Q: The target is a DUF7336 domain-containing protein from bacteria, and the binder is a nanobody. Numbering runs sequentially along each chain as shown.
Target sequence: MNTVFLLHHVHEFDDGHEDVKLIGVFSTEAFARAAQQKVADLPGFRERPAGFSIDEHQVDDHIGWLEGYVTIQQVGE
Starting nanobody: QVQLQESGGGLVQPGGSLRLSCAASGRHFSLFSMGWFRQAPGKGREFVASIRGNGITTDYTDSVKGRFTISRDNAKNTMYLQMNNLKPEDTATYYCARSRKIGRLDSEEDVGHWGQGTQVTVSS

Predicted complex (target, then binder):
């Protein structure tokens, strides 16, 4: 199976909200690490170095919405 | 502001079943890993199960494999733990956990947010 590696950064602010950035999608973990190194010392990222993550995804592995969707009408709430 | 609320705990006889739920608030639920940890009185908190944002990639501690099933419904921002064939050693407070960052969740250092816990007691 083919895999890709997604590089994300999560920054949690003092008020509890989170900023999530997808930095890039790479064919190898090594390319993702190289990209992380390229941005790690930039403003923002250097203040939250623990926010980086590299996550493996299998290509073509998951299809969501297999039953379709329905627009939900508000009922008494 | 991520908040986690467990429900579904209770008292059950050995061999019984319970289903735990964890309702999550906050944005980005479908990106983060979710998991269950448990703590018996006088013991450390231990990893039970985790599930990645894709709803497919799961992991379990050895003592629950084949008996517990973790799942998630990203449309409802809810994670579940189906616990079957419960044993007295499963007695503990069960905590919902969400990862601090995207990716693996298999130890306490990976956890960014905890629920309040729900008690599961397996006793005759």
């Amino acid at each position: 199976m083919n895999t890709v590696f997604l590089l994300h950064h999560v920054h949690e602010f003092d008020d509890g909200h989170e900023d999530v950035k997808l930095i890039g999608v790479f064919s190898t973990e090594a390319f993702a690490r190289a990209a992380q190194q390229k941005v790690a010392d930039l403003p923002g990222f250097r203040e939250r170095p623990a926010g980086f993550s590299i996550d493996e995804h299998q290509v073509d592995d998951h299809i969501g919405w297999l039953e379709g969707y329905v627009t939900i009408q508000q009922v008494g709430e | 502001q991520v908040q986690l609320q467990e429900s579904g705990g209770g008292l059950v006889q050995p061999g019984g079943s319970l289903r735990l739920s964890c309702a999550a608030s906050g944005r980005h639920f479908s990106l983060f890993s979710m998991g269950w940890f448990r703590q018996a009185p006088g013991k450390g908190r231990e990893f039970v199960a985790s599930i990645r944002g894709n709803g497919i990639t799961t992991d379990y501690t050895d003592s629950v494999k084949g008996r517990f099933t973790i799942s998630r419904d990203n449309a409802k921002n809810t994670m579940y733990l189906q616990m079957n064939n419960l044993k007295p050693e499963d007695t503990a407070t069960y905590y919902c956990a969400r990862s601090r960052k995207i990716g693996r969740l298999d130890s306490e250092e990976d956890v960014g947010h905890w629920g309040q816990g729900t008690q599961v007691t397996v006793s005759s």
How does the starting design sit?

A: Its three binding loops share the work. In the first (CDR1), His28, Leu31 and Phe32 lie against the target's Val20, and Phe32 also reaches Val10. In the second (CDR2), Arg52 forms a salt bridge with Asp55 and Ile56 rests on His62. In the third (CDR3), Arg98 pairs with Glu18, Lys101 lies on Ser53, and Ile102 covers His8 and Val10 while its backbone hydrogen-bonds to Ser53. At the binder's front end, Gln1 meets Gly16, backbone to backbone. Structures and binding effects alike are computed estimates, untested by experiment.

Q: Relative to this incumbent, would Arg27 to Tyr, Phe32 to Tyr and Ile102 to Thr together be expected to raise or lower binding?

A: Lower it, most likely, so the starting design stays the incumbent. Phe32 and Ile102 both cover Val10, while Arg27 only grazes Glu18. The variant's own contacts can't be placed reliably. Tyr32 and Thr102 each bring a hydroxyl to a greasy patch, which may be the cost, but the three substitutions can't be separated.

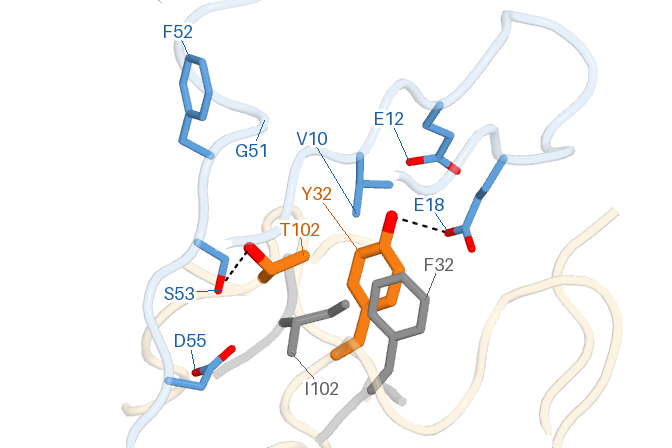
Phe32 to Tyr and Ile102 to Thr near the target's Val10, Glu18 and Ser53 (blue), with old side chains in gray and new ones in orange. Each close-up shows one of several predicted models, with close polar atoms joined by dashes; the text goes by what most predictions agree on, which may be fewer bonds.

Q: With Phe32 to Gln, Arg52 to Asn and Lys101 to Ser, does the binder become less sticky toward the target?

A: Yes, less sticky, by prediction, and the incumbent holds. Phe32 lies on Val10 and Val20, Arg52 pairs with Asp55, and Lys101 covers Ser53. No dependable pose shows what replaces those contacts. A likely factor is charge: Asn52 is neutral and can't form a salt bridge with Asp55.

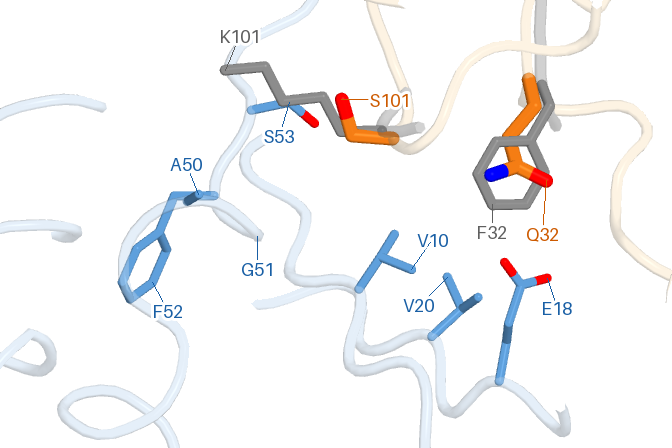
Phe32 to Gln and Lys101 to Ser, laid onto the earlier design's pose, near the target's Val10, Val20 and Ser53.

Q: Could Arg52 to Tyr, Lys101 to Met and Ile102 to Thr give the binder a tighter hold?

A: No, a looser hold is expected, and the starting design remains in place. Arg52 has its salt bridge with Asp55, Lys101 its contact with Ser53, and Ile102 its cover over His8 and Val10. The new side chains have no trustworthy placement. Tyr52, like Asn52, carries no charge to answer Asp55, which plausibly hurts; Met101 and Thr102 can't be judged separately.

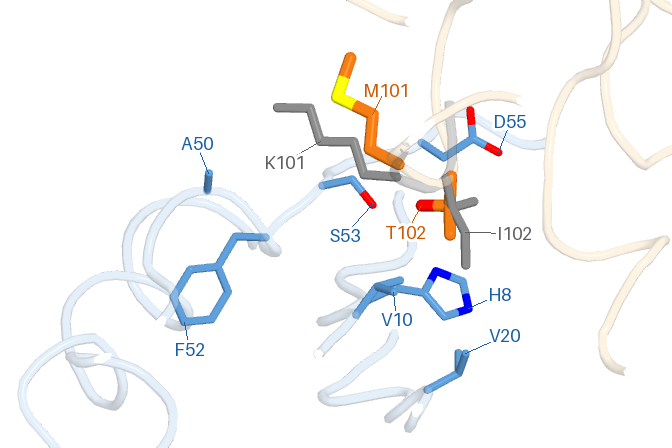
Lys101 to Met and Ile102 to Thr, laid onto the earlier design's pose, near the target's His8, Val10 and Ser53.

Q: Compare the design carrying His28 to Ile and Gly103 to Arg with the incumbent: which binds the target more tightly?

A: The incumbent, according to the prediction, so neither substitution is kept. His28 rests on Val20, and Gly103 only brushes Asp55. On paper Ile suits a valine and Arg suits an aspartate, so the known contacts don't explain the loss, and the variant's pose is too uncertain to help.

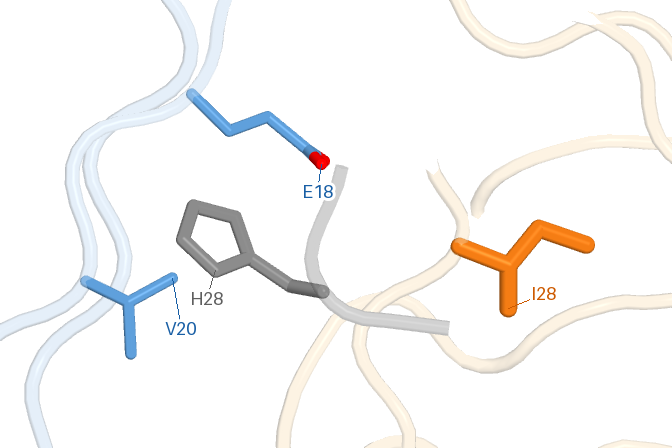
His28 to Ile, laid onto the earlier design's pose, near the target's Glu18 and Val20.

Q: Would Arg27 to Phe, Leu31 to Trp and Phe32 to Tyr be expected to raise or lower binding?

A: Lower it, most likely; the starting design is still the one to beat. Leu31 and Phe32 sit side by side on Val20, with Arg27 at the edge near Glu18. The new contacts are unresolved. Trp31 is much larger than Leu and may crowd this spot, though the blame could lie with either neighbour.

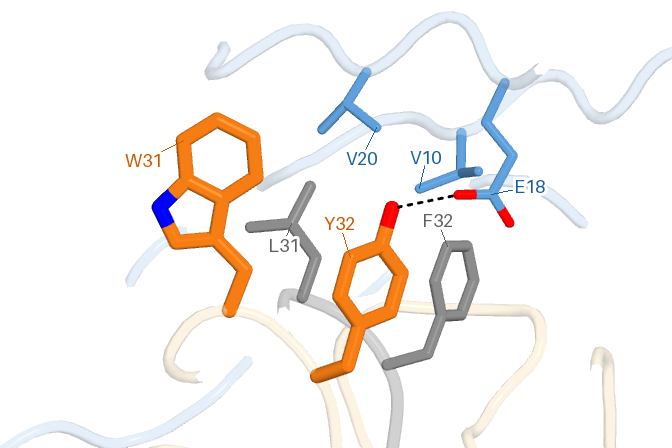
Leu31 to Trp and Phe32 to Tyr near the target's Val10, Glu18 and Val20.

Q: With Met34 to Ile, Lys101 to Leu and Gly103 to Ala, does the binder become less sticky?

A: No, it is predicted to become stickier, and all three substitutions carry forward. Leu101 lies on Gly51 as well as Ser53, where Lys101 reached only Ser53. Ala103 lightly touches Ser53 and Asp55, and the unchanged Arg100 gains a side-chain hydrogen bond to the backbone of Ala50. Residue 34 has no steady contact before or after. Leu's greasy side chain may suit this surface better than a charged one, but the gain belongs to the set.

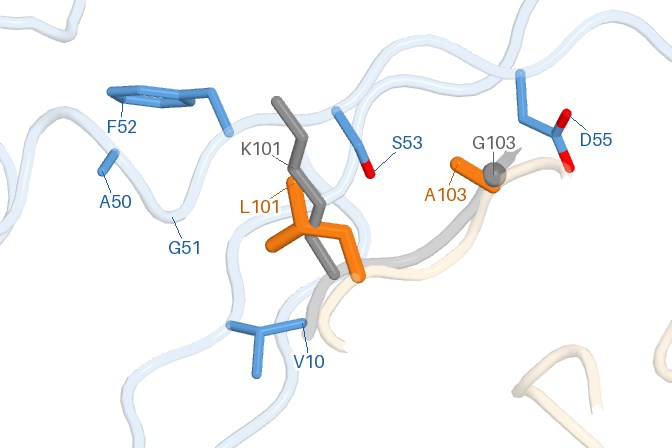
Lys101 to Leu and Gly103 to Ala near the target's Ala50, Gly51, Ser53 and Asp55.

Q: On this new incumbent, could Leu31 to Lys and Leu101 to His give a tighter hold?

A: No, the modelled hold is looser, and both leucines stay. Leu31 covers Val20; Leu101 covers Gly51 and Ser53. Where the replacements settle is unclear. Lys31 would put a charge against a valine, a probable mismatch, while His101 is more polar than Leu.

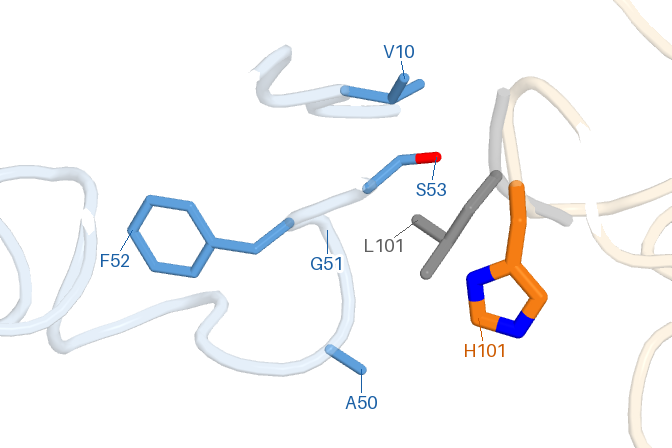
Leu101 to His near the target's Val10, Gly51 and Ser53.

Q: Which binds more tightly, the incumbent or a design with Arg52 to Gln and Ile102 to Asn?

A: The incumbent, by a large predicted margin, so it stands. Arg52 holds Asp55 through a salt bridge, and Ile102 covers His8 and Val10. The variant yields no pose worth reading closely. Gln52 is neutral and Asn102 polar, so the pair probably gives up both a charge match and greasy cover.

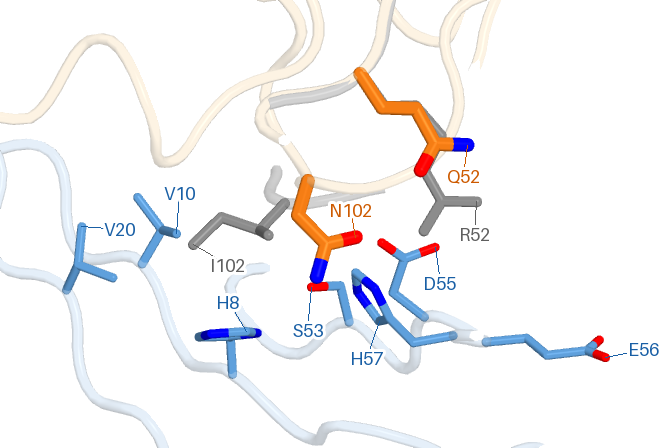
Arg52 to Gln and Ile102 to Asn, laid onto the earlier design's pose, near the target's His8, Val10 and Asp55.

Q: Would Arg98 to His, Arg100 to Asn and Leu101 to Ile be expected to raise or lower binding?

A: Lower it, most likely, and by a lot; the incumbent is unchanged. Arg98 pairs with Glu18, Arg100 hydrogen-bonds to the backbone of Ala50, and Leu101 covers Gly51 and Ser53. What survives of this can't be read from the model. His is less reliably charged than Arg, so a weaker match to Glu18 is one plausible cause among three.

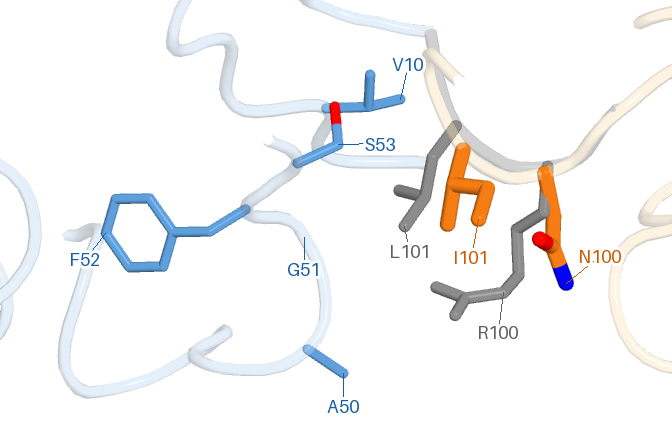
Arg100 to Asn and Leu101 to Ile, laid onto the earlier design's pose, near the target's Ala50, Gly51 and Ser53.

Q: With Arg98 to Glu, Leu101 to Tyr and Ile102 to Gln, is the binder less sticky?

A: Yes, far less sticky in the prediction, and nothing is carried over. Arg98 is the partner of Glu18, and Leu101 and Ile102 cover the neighbouring surface from Gly51 to His8. The altered loop has no settled placement. Glu98 would face Glu18 with the same negative charge, which likely repels; the other two changes may add to the damage.

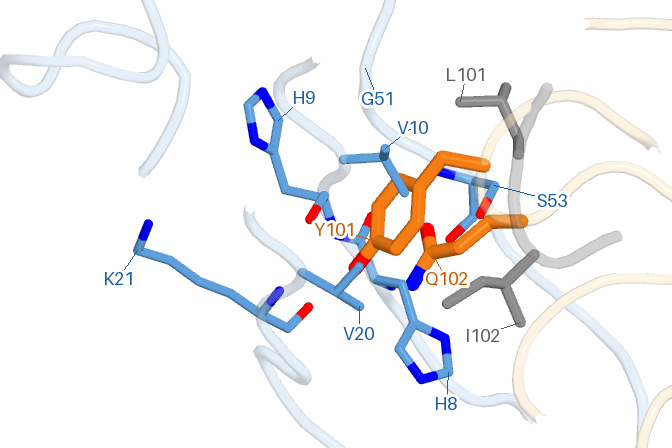
Leu101 to Tyr and Ile102 to Gln, laid onto the earlier design's pose, near the target's His8, Val10, Gly51 and Ser53.

Q: Could Asn54 to Gly, Leu101 to Asp and Arg104 to Lys tighten the hold?

A: No, a much looser hold is predicted, and the incumbent is kept. Asn54 lies on His62 and hydrogen-bonds to it through its backbone; Leu101 covers Gly51 and Ser53; Arg104 has no steady contact. The variant's contacts remain unknown. Asp101 puts a charge where Leu had greasy contact, a likely but unisolated problem.

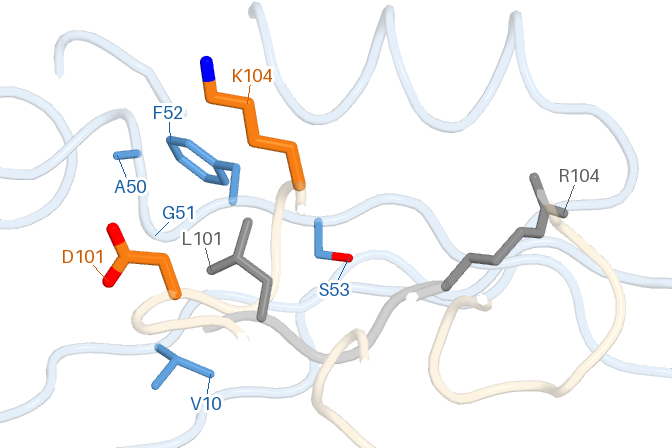
Leu101 to Asp and Arg104 to Lys near the target's Val10, Gly51 and Ser53.

Q: Compare His28 to Tyr, Arg52 to Lys and Leu101 to Ser with the incumbent: which binds more tightly?

A: The incumbent, by prediction, so these substitutions are dropped. Here the new contacts are visible. Lys52 keeps the salt bridge with Asp55. Tyr28 touches Glu18 and Val20 but loses the side-chain hydrogen bond His28 makes to Glu18's backbone. Ser101 only grazes Ser53, and Arg100 loses its bond to Ala50. Ser is probably too small to replace Leu's cover.

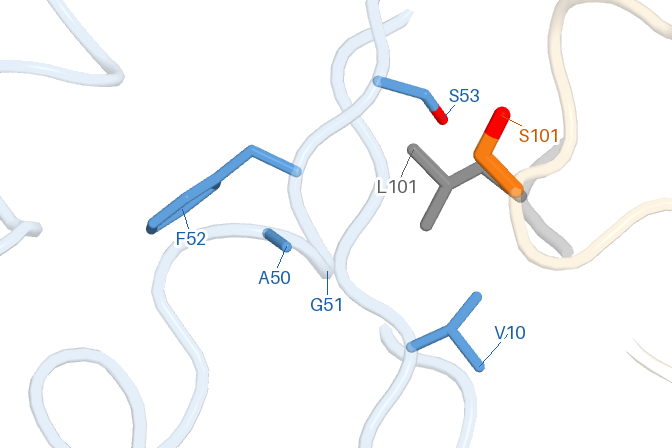
Leu101 to Ser near the target's Val10, Ala50, Gly51 and Ser53.

Q: Would Arg52 to Lys, Asn54 to Ser and Ile56 to Gln be expected to raise or lower binding?

A: Raise it, most likely, and all three join the incumbent. Lys52 keeps the salt bridge with Asp55 and adds a side-chain hydrogen bond to the backbone of Glu56. Ser54 keeps its backbone bond to His62 but not the packing there. Gln56 still covers His62 and gains contact with Gln58, including a hydrogen bond to its backbone. Polar Gln plausibly suits this polar edge better than Ile, though credit is shared.

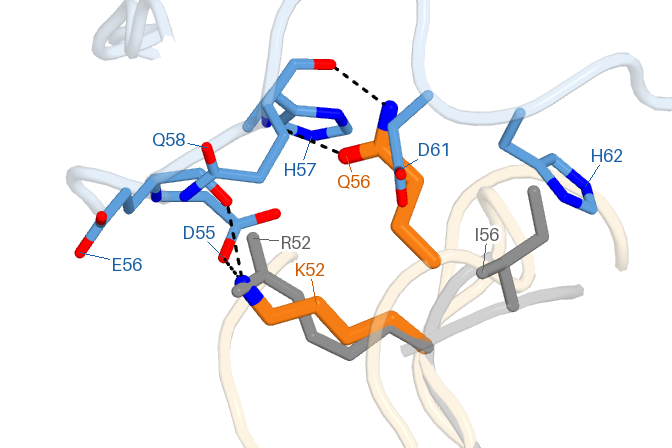
Arg52 to Lys and Ile56 to Gln, with the old binder laid onto the new pose, near the target's Asp55, Glu56, Gln58 and His62.

Q: With Ser54 to Leu and Asp106 to Leu, does the binder become less sticky?

A: No, stickier again, the prediction says, and both leucines carry forward. Leu54 keeps the backbone bond to His62 and adds packing on Gly64, probably because it is larger than Ser. Some contacts go: Lys52 no longer packs on Asp55, though its salt bridge remains, and Gln56 loses its bond to Gln58. Residue 106 has no steady contact either way, so its share is unknown.

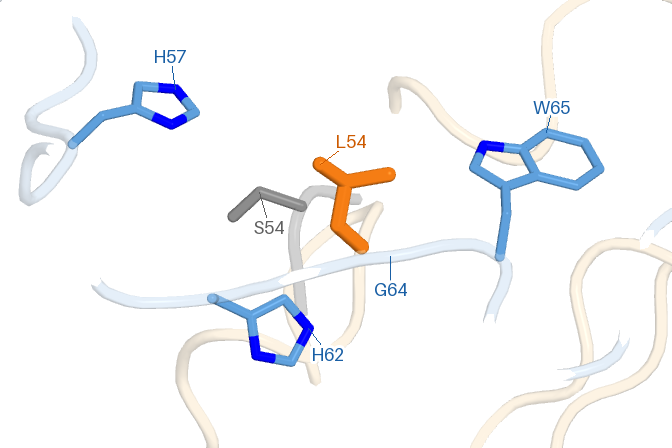
Ser54 to Leu near the target's His57, His62, Gly64 and Trp65.

Q: Could Leu31 to Pro and Ile102 to Met give a tighter hold?

A: No, a far looser one is expected, and the incumbent stays. Pro31 loses Leu31's contact with Val20, and His28 loses both its hold on Val20 and its hydrogen bond to Glu18. Met102 keeps the backbone bond to Ser53 and covers His8 and Val20, but no longer Val10. A new touch between Ala75 and Glu67 doesn't compensate. Pro's rigidity may disturb the first loop, but Met102 changes too.

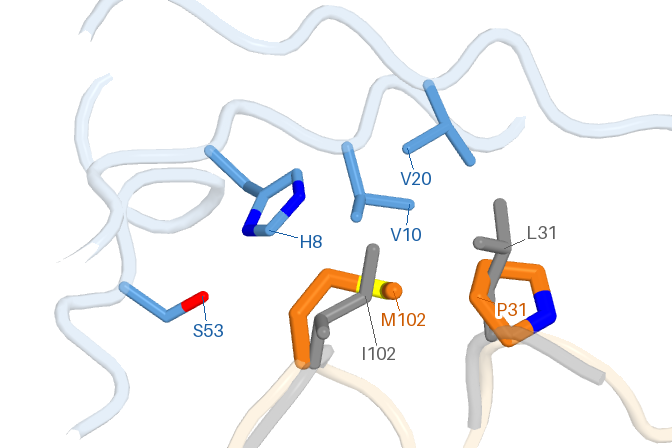
Leu31 to Pro and Ile102 to Met near the target's His8, Val10, Val20 and Ser53.

Q: Which binds more tightly, the incumbent or a design with Leu31 to Phe and Gln56 to Asn?

A: The incumbent, in the prediction, so Leu31 and Gln56 remain. Phe31 barely meets Val20. Asn56 gains hydrogen bonds to Asp61 and His62 and still covers His62, yet Leu54 loses both its backbone bond to His62 and its packing on Gly64. Those losses may outweigh the new bonds; the contacts can't say which substitution matters more.

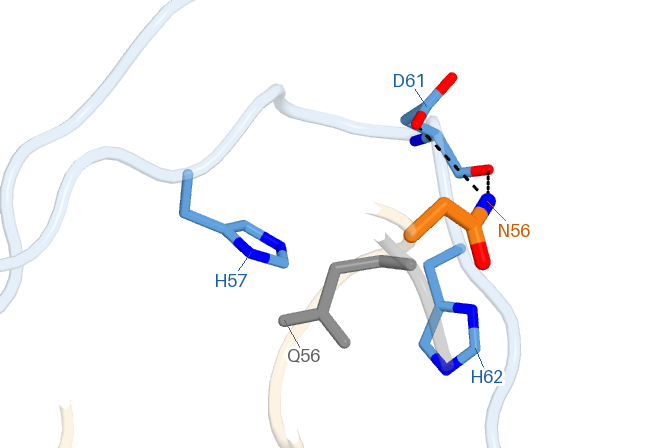
Gln56 to Asn near the target's His57, Asp61 and His62.

Q: Which design is best overall, and what does this target want from a binder?

A: The best is the one that adds Ser54 to Leu and Asp106 to Leu to the earlier gains, predicted to bind far better than the start.
Final nanobody: QVQLQESGGGLVQPGGSLRLSCAASGRHFSLFSIGWFRQAPGKGREFVASIKGLGQTTDYTDSVKGRFTISRDNAKNTMYLQMNNLKPEDTATYYCARSRLIARLLSEEDVGHWGQGTQVTVSS

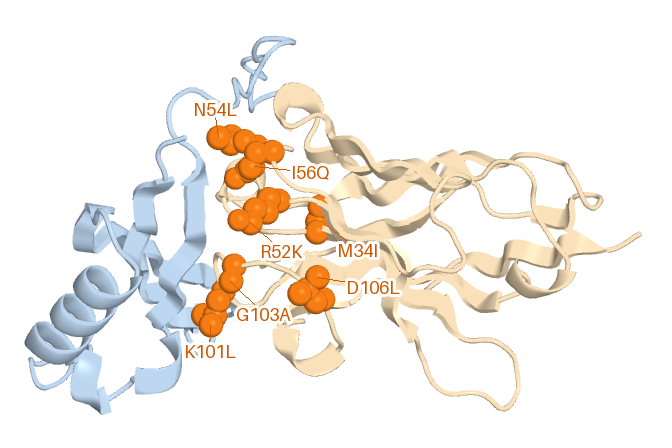
The whole final complex, with the target in pale blue, the binder in pale orange, and side chains that differ from the start as orange spheres.

Q: And the lessons, position by position?

A: The predictions favor a greasy centre ringed by matched charges. Phe32 and Ile102 cover the target's Val10, with Val20 and His8 alongside; every replacement tried at either position sits in a weaker design, including the greasy Met102. Leu31 belongs on Val20, where Trp, Lys, Pro and Phe all appear in losing sets.

Position 101 favors Leu over Gly51 and Ser53. Being greasy isn't clearly enough, since Met and Ile also appear in losing designs, always with other changes.

For charge, keep Arg98 opposite Glu18 and avoid a negative residue there. Position 52 wants a positive side chain for Asp55: Arg and Lys both make the salt bridge, while the neutral replacements all fall in weaker designs. Arg100's bond to Ala50 also looks worth preserving.

Along the His62 edge, Leu54 and Gln56 are the favored pair. Since nearly every substitution arrives in company, these are leanings rather than proven single-residue effects.